User: The target is an enoyl reductase (ER) domain-containing protein from Aspergillaceae, possibly just one domain of it.

Target sequence: MSTPLIPRIQIAAVIRSTSTTVPAKVGIKSNRPVPTPGKGEILVKLEFSGVCHSDLHSIRGDTPMLTDVAGHEGVGKVVRVGPKVDEKQWMGTRVGIRWLYSSCRQCEICEINHTACPYQKNAGANVPGTFQQYIVSPALHVTKIPEQLSPASAAPLLCAGIAMYSSIMKTKTRPGDYLAILGAGGGLGHMGVQIAAKKGLKVIAIDSGDKKKQLCLSLGAMEFLDYREVNIVQAVKAKTTFGVHAVICTANGERAYEQSMQMLRPFGTLVCVGIPNKPFKLPATPFDMIVKGLTIVGNSAGTADEMNEMLAMAVAGDVKAHIDIFELDDINDVLDRLERSEIDGRVVLRIPQ

Starting minibinder, 81 residues: SDYFDYSDTYDLDNEDEVSALKEYITLLVLAYYAELTEDELRRILAKMFADFGVDKNPAIRKRIFDHVWREVQEKMERRRR

In silico complex, binder last:
Amino acid sequence: MSTPLIPRIQIAAVIRSTSTTVPAKVGIKSNRPVPTPGKGEILVKLEFSGVCHSDLHSIRGDTPMLTDVAGHEGVGKVVRVGPKVDEKQWMGTRVGIRWLYSSCRQCEICEINHTACPYQKNAGANVPGTFQQYIVSPALHVTKIPEQLSPASAAPLLCAGIAMYSSIMKTKTRPGDYLAILGAGGGLGHMGVQIAAKKGLKVIAIDSGDKKKQLCLSLGAMEFLDYREVNIVQAVKAKTTFGVHAVICTANGERAYEQSMQMLRPFGTLVCVGIPNKPFKLPATPFDMIVKGLTIVGNSAGTADEMNEMLAMAVAGDVKAHIDIFELDDINDVLDRLERSEIDGRVVLRIPQ
Amino acid sequence: SDYFDYSDTYDLDNEDEVSALKEYITLLVLAYYAELTEDELRRILAKMFADFGVDKNPAIRKRIFDHVWREVQEKMERRRR
Repeated sequence: MSTPLIPRIQIAAVIRSTSTTVPAKVGIKSNRPVPTPGKGEILVKLEFSGVCHSDLHSIRGDTPMLTDVAGHEGVGKVVRVGPKVDEKQWMGTRVGIRWLYSSCRQCEICEINHTACPYQKNAGANVPGTFQQYIVSPALHVTKIPEQLSPASAAPLLCAGIAMYSSIMKTKTRPGDYLAILGAGGGLGHMGVQIAAKKGLKVIAIDSGDKKKQLCLSLGAMEFLDYREVNIVQAVKAKTTFGVHAVICTANGERAYEQSMQMLRPFGTLVCVGIPNKPFKLPATPFDMIVKGLTIVGNSAGTADEMNEMLAMAVAGDVKAHIDIFELDDINDVLDRLERSEIDGRVVLRIPQ
Repeated sequence: SDYFDYSDTYDLDNEDEVSALKEYITLLVLAYYAELTEDELRRILAKMFADFGVDKNPAIRKRIFDHVWREVQEKMERRRR
């Protein structure tokens, strides 16, 4: 096998300056340097990158960003290694680049869980993301992708899959328990419906619209409740008597979090996933927490062990992202569709080879 | 109302909304970054100000920048102790 030729310049989707009010947009540039991997790093030739709402927020300027290349759901092959990286082990390996680009690996928080490292770096925020042909990454932080998974199908698992897998683990639920998912027909939610249903949970999917209803039911939800058409809290209580054992809230609004709290049975768990669009406080009082023995926990991504467990489910066919594949050149149309809520499931961009 | 609201519009003539925007930007910057230089913060906020429509209001820009920079500096100083 010949070693692949690595160009000195590459194609990337580069965030355009927004000195005026302009919709979220990027420009396709063909003159970006290909970086050289340093000590402990690998160079990955990306094949696909997923796109999610956090990329839209970064490109719009809603979130604090130091790079001009977004994306954090990249899948590709290692084509070069830096010093102190075993070439035989790494060359040609398919890997995933995630939001957690690196952690410090030596603080007290990293000893518990790297996902909350205060010194972490994030792809598509403070380091260049996956909307480019070539990306450098620390070897220690990439996800090895099972050969049985297509790279396009694997890309959304790096964000939505792992986040929902870890969220379900944090519910501490058992087979037969009720789980409500708010935003169940979205990119995060539809992954959670599949994982929860396969684990034997009675999933109550909460979203809006006939397409999302059909999607959630086809993925194994026991019931679908349209929050625009029914009183969600009453409907959940009528179905479950005491409320659900857990709620995973992928919605970002205060009302969704209020309803999430109101649906819980005694000793129930709320997992917070959806990041608020404006600051608000969770509508929980010490009295409510004490009287019902509630648990409220946040989740962002998941551990390496949880990633491996979730990828094993994907290899087994137990969870699969519902994807539409577009070309990198289509990214502005994709961003417009995301902004208008016109995407069912996930989008994956094919990166030019 | 909707479970998902992606609006980023704030009424800059309403003091409560200016204060809410200041708090929101502060929370985001502190959540994303443990350490920043002043130049890095200026680059971050220039993009955020353009998105939130603050870029044409120098007084509000200065008010938000000064608050966020102070919070970042305090966070960095506490960690060095």

Where does the binder sit?

Expert: It lies mostly against target loops. Its first two helices gather around target T63, P64 and L66, beside the charged R60 and D62. Its N-terminal loop reaches a pocket lined by target L182, I206, Y227 and A251. All structures and outcomes here are computed predictions, plausible but untested by experiment.

User: What does the mutation S1E do at the binder's N-terminus?

Expert: The variant scores about level with the start, which remains the running best. The backbone of S1 hydrogen-bonds to target R255, whereas glutamate only grazes target Y227 and R255. Its negative charge finds no steady partner, and the lost bond appears dispensable.

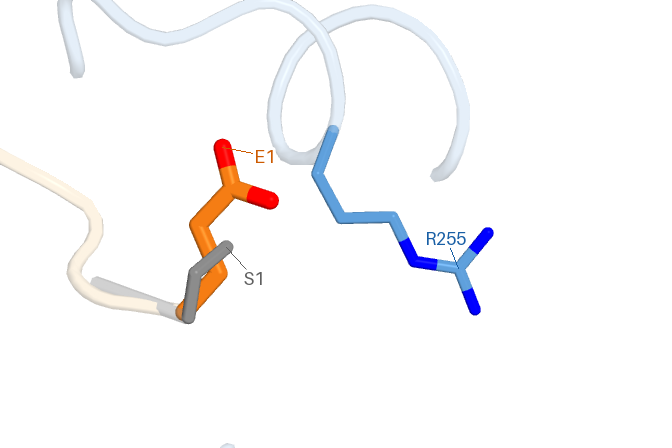
S1E beside target R255, with the old side chain in gray, the new one in orange and the target in blue. Here and below, any dashes link polar atoms that lie close in one sampled model; the description keeps to bonds found in a majority of the models.

User: What about Y32Q, in helix 1?

Expert: It is a poorer predicted binder and is dropped. Tyrosine rests against target T63, P64, W99 and A125. Glutamine gains a backbone hydrogen bond to target N126 but loses T63 and A125, and binder Y33 loses its bond to the backbone of target P64. A broad ring probably covers this largely nonpolar patch better than a flexible amide.

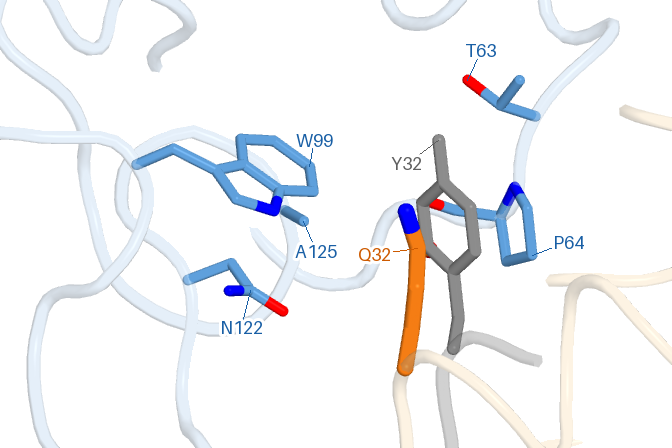
Y32Q among target T63, P64, W99, N122 and A125.

User: And I44E, in helix 2?

Expert: This variant scores far below the running best and is set aside. Isoleucine sits against target P64 and L66. With glutamate, the binder cannot be placed reliably, so its new contacts are unknown. The likely cost is burying a charge against hydrophobic side chains.

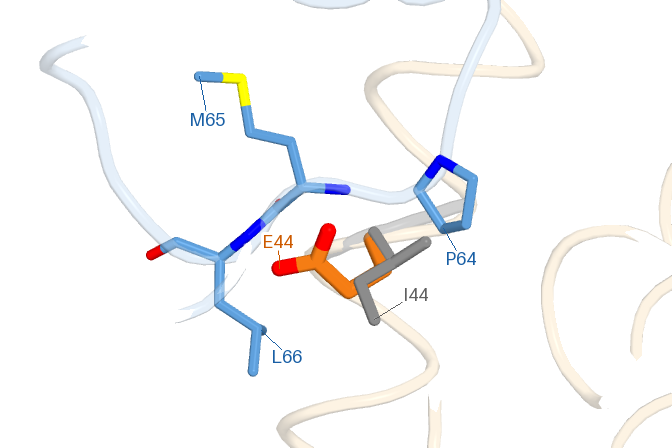
I44E, overlaid on the earlier design's pose, with target P64, M65 and L66.

User: How does K47R, on the same helix, fare?

Expert: It is predicted to bind more tightly and becomes the running best. Lysine only brushes target I15, G61, M65 and T67, while arginine hydrogen-bonds to the backbone of target S58 and I59. The charge is unchanged, so the gain plausibly comes from the guanidinium group's longer reach and its ability to bond with several carbonyls at once.

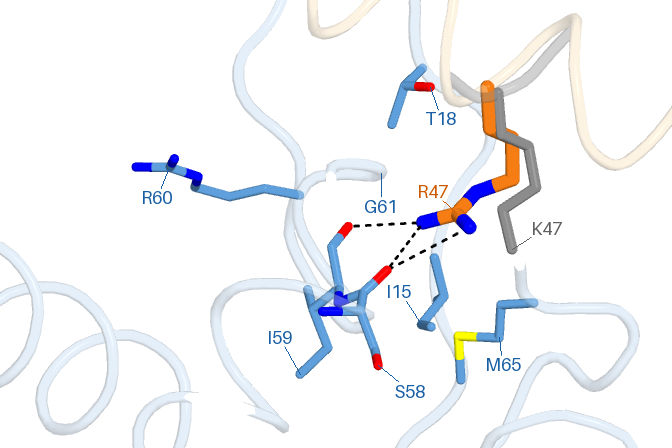
K47R near target I15, S58, I59, G61 and M65.

User: What happens with D55Q, in the loop after helix 2?

Expert: Predicted binding is essentially unchanged, so D55 stays. Aspartate leans on target T20, and glutamine touches it more faintly. Neither that contact nor the charge seems to matter much.

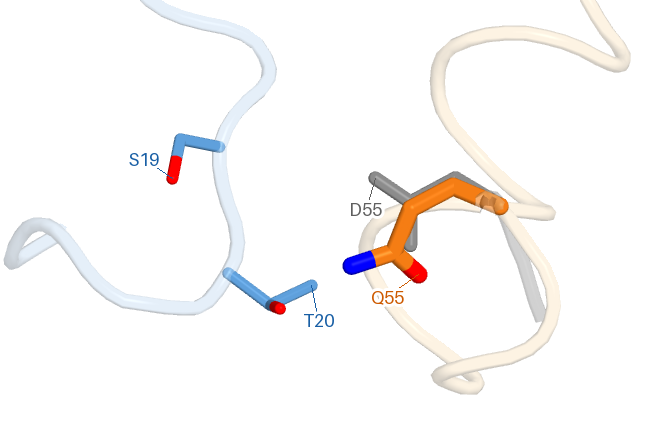
D55Q beside target S19 and T20.

User: What about Y3W, in the N-terminal loop?

Expert: It scores on a par with the running best and is not kept. Both rings occupy the pocket of target L182, I206, Y227, A251 and A256 and hydrogen-bond to target Q259. Tryptophan adds contacts with target I232 and R255, but binder F4 loses its hold on target G183 and T250. The gains and losses may cancel.

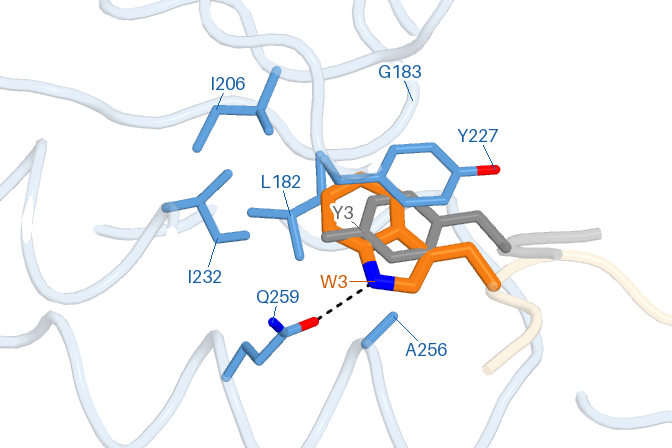
Y3W among target L182, I206, Y227, I232, A256 and Q259.

User: And R79W, in helix 3?

Expert: It is neither a better nor a poorer predicted binder, so the running best stands. Arginine lies against target Y119. Tryptophan keeps that contact, adds a backbone hydrogen bond to it and reaches target P118, while binder Y33 loses a bond to the backbone of target A125. More local contact need not improve the whole design.

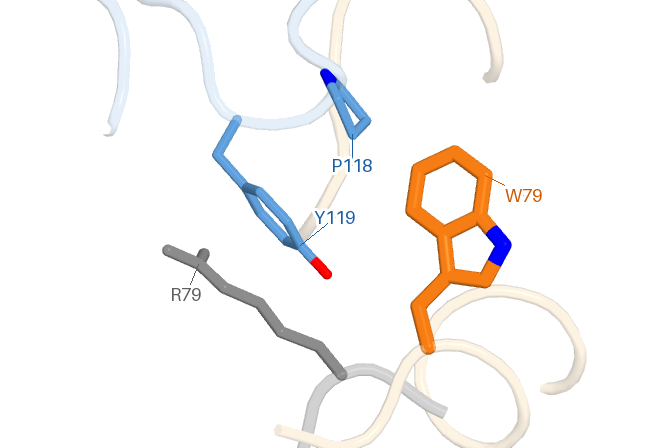
R79W beside target P118 and Y119.

User: What does L36K do, in the loop between helices 1 and 2?

Expert: It makes a much poorer predicted binder and is discarded. Leucine contacts target L66, and the lysine variant has no dependable bound arrangement. A charge probably disrupts this hydrophobic contact, and it might also unsettle the binder's own loop.

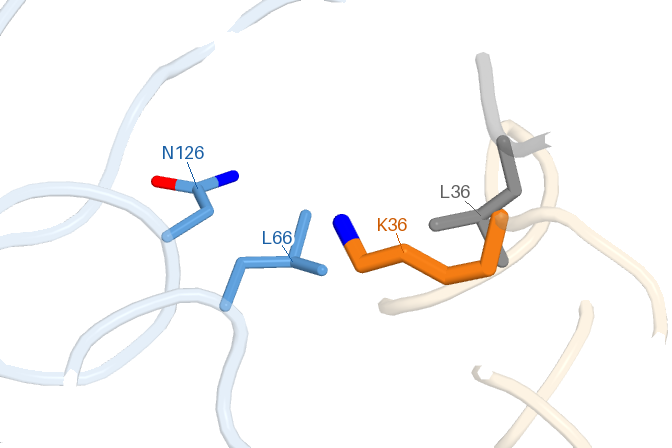
L36K near target L66 and N126.

User: How about Y6L, in the N-terminal loop?

Expert: The variant roughly ties with the running best, and Y6 stays. Tyrosine lies against target H53 and H57, with hydrogen bonds to H53 and, through its backbone, target R60. Leucine loses those bonds but touches target H53 and E339, which suggests that a smaller nonpolar side chain is enough.

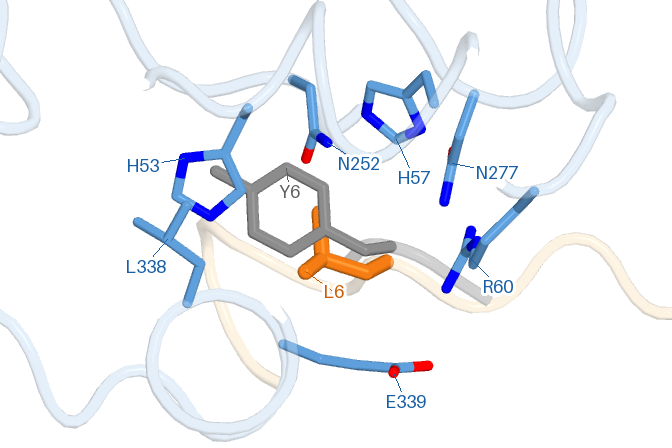
Y6L with target H53, H57, R60 and E339.

User: And A50N, in helix 2?

Expert: Predicted binding hardly moves, so alanine remains. It skims target T18 and T20, and asparagine skims only T20. At this edge of the interface, the amide finds no target hydrogen bond.

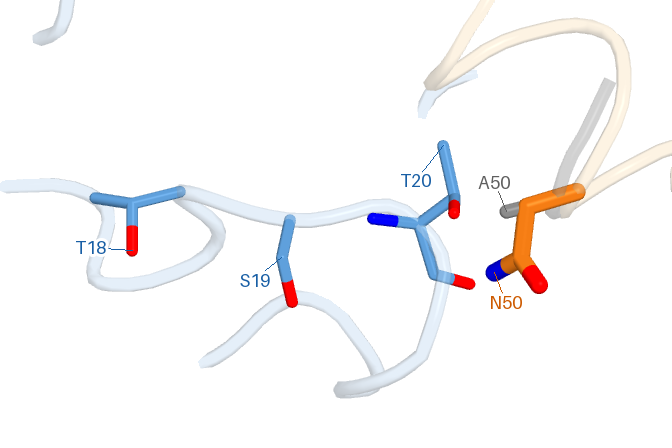
A50N beside target T18, S19 and T20.

User: What about its neighbor, D51R?

Expert: This variant scores above the running best and replaces it, carrying K47R along. Both side chains lie against target R60, G61 and D62, but aspartate puts a negative charge near D62, whereas arginine forms a salt bridge with it. Binder R47 also settles against target I15. These gains apparently outweigh placing a positive charge near target R60 and losing that residue's salt bridge to binder D8.

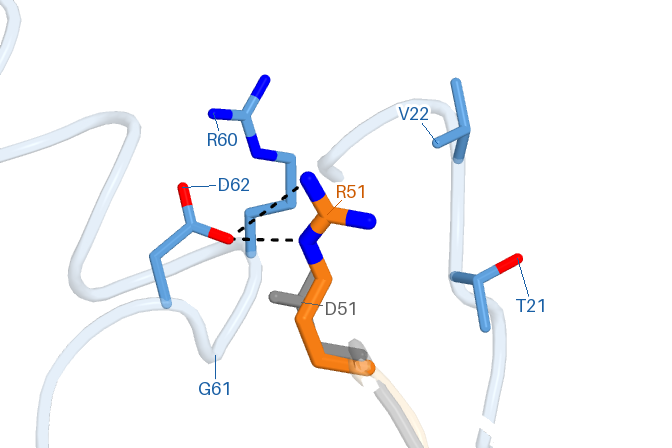
D51R with target R60, G61 and D62.

User: What does R79L do in helix 3?

Expert: It gives a better predicted binder and joins the two arginine mutations in the running best. Leucine keeps arginine's contact with target Y119 and adds a backbone hydrogen bond to it. Tryptophan makes that bond too, on an earlier running best and without benefit, so the contacts do not explain the gain. A compact nonpolar side chain may simply fit better.

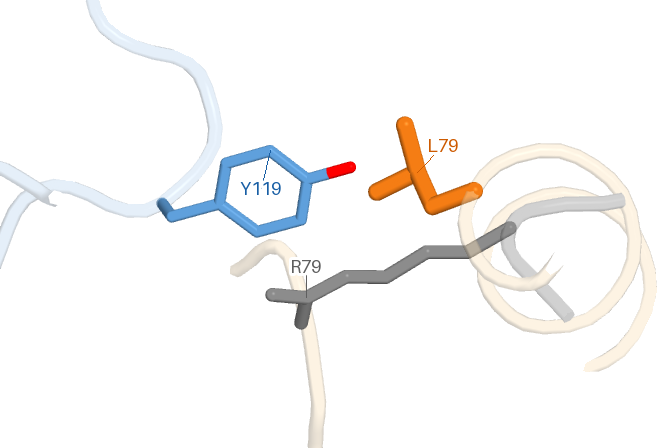
R79L beside target Y119.

User: How does Y24W, in helix 1, compare?

Expert: It scores about the same as the running best and is not adopted. Tyrosine lies along target N277, K278 and P279 and hydrogen-bonds to the backbone of target P276 and N277. Tryptophan gives up those bonds but extends the packing to P276, perhaps an even trade.

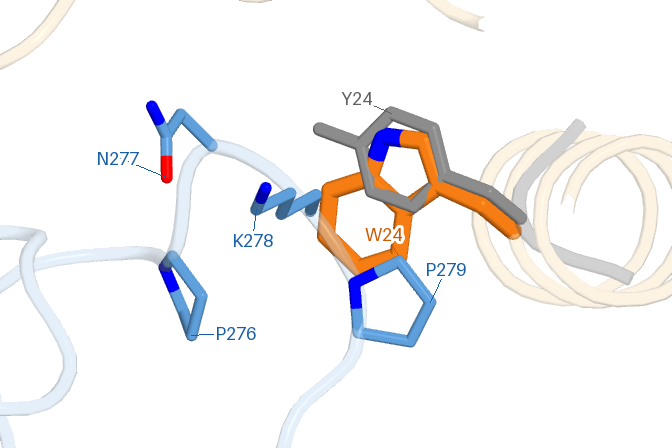
Y24W along target P276, N277, K278 and P279.

User: And Y33F, just after helix 1?

Expert: Predicted affinity holds steady, and Y33 stays. Removing the hydroxyl goes with losing hydrogen bonds to the backbone of target P64, L66 and A125, but the ring still meets target P64, L66 and N126. Binder T9 and Y10 also pick up contacts with target K278. The ring seems to matter more than the hydroxyl.

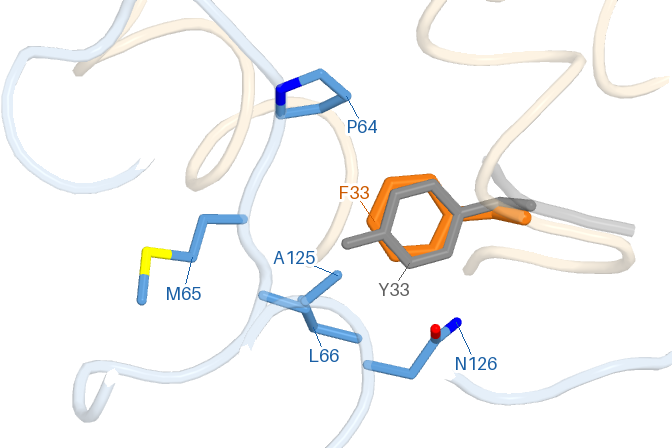
Y33F among target P64, M65, L66, A125 and N126.

User: What about F52H, in helix 2?

Expert: There is no clear change in predicted binding, so F52 is retained. Phenylalanine touches target D62, while histidine makes no lasting target contact. A nonpolar ring against a carboxylate probably contributes little to begin with.

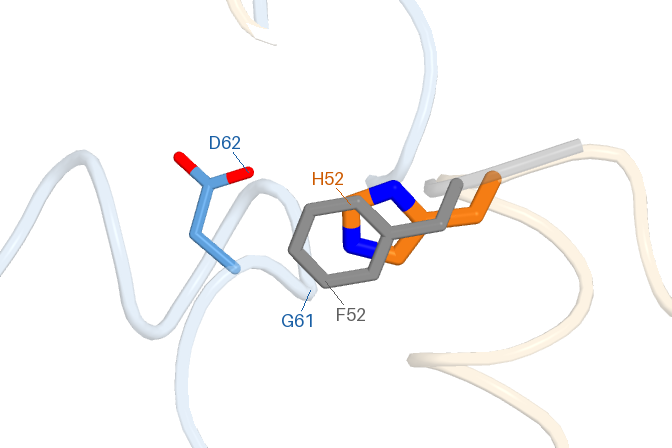
F52H near target G61 and D62.

User: What does Y3M do in the N-terminal loop?

Expert: It scores level with the running best, which stays as it is. Methionine keeps tyrosine's contacts with target Y227, A251 and A256, but loses target L182 and I206 and the hydrogen bonds to target N252 and Q259. Binder D5 and Y6 lose hydrogen bonds too. Taken with Y3W, this suggests that the pocket accepts several large hydrophobic side chains, though the contacts do not show why these losses cost so little.

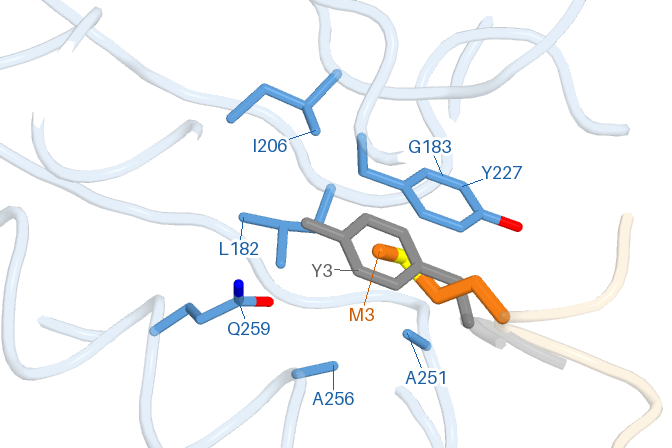
Y3M among target L182, I206, Y227, A251, A256 and Q259.

User: Which design is best overall?

Expert: The one carrying K47R, D51R and R79L. It is a far better predicted binder than the start, and its interface is modelled with confidence.

Final sequence: SDYFDYSDTYDLDNEDEVSALKEYITLLVLAYYAELTEDELRRILARMFARFGVDKNPAIRKRIFDHVWREVQEKMERLRR

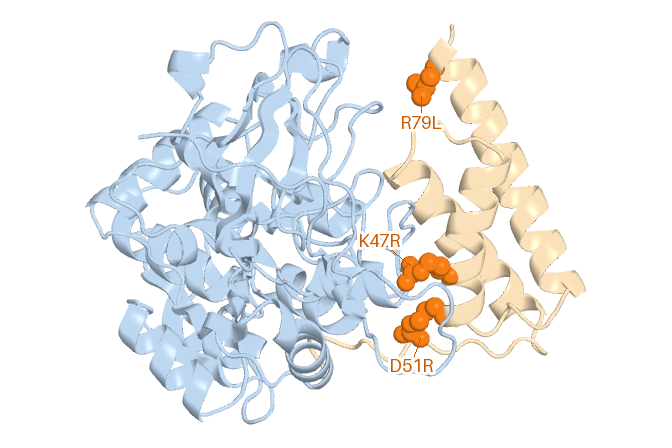
The whole final complex, with the target in pale blue, the binder in pale orange and the side chains changed by K47R, D51R and R79L as orange spheres.

User: What does this target want from a binder?

Expert: The predictions favor hydrophobic cover around target P64 and L66, with an aromatic ring at binder position 32 and nonpolar side chains at 36 and 44. Binder L28, V29, Y33 and M48 share that patch. Beside it, they favor arginine at binder position 47, to reach the backbone of target S58 and I59, and at 51, to pair with target D62. At binder position 79, leucine is favored against target Y119.

The binder's N-terminal contacts look more forgiving: position 3 accepts tyrosine, tryptophan or methionine, and position 6 tyrosine or leucine. Binder positions 24 and 33 each tolerate another aromatic ring, and the mutations tried at 1, 50, 52 and 55 make little difference.

The predictions argue most strongly against glutamate at binder position 44 and lysine at 36. They also disfavor replacing the ring at 32 with a polar amide, or leaving an acidic side chain at 51 facing target D62.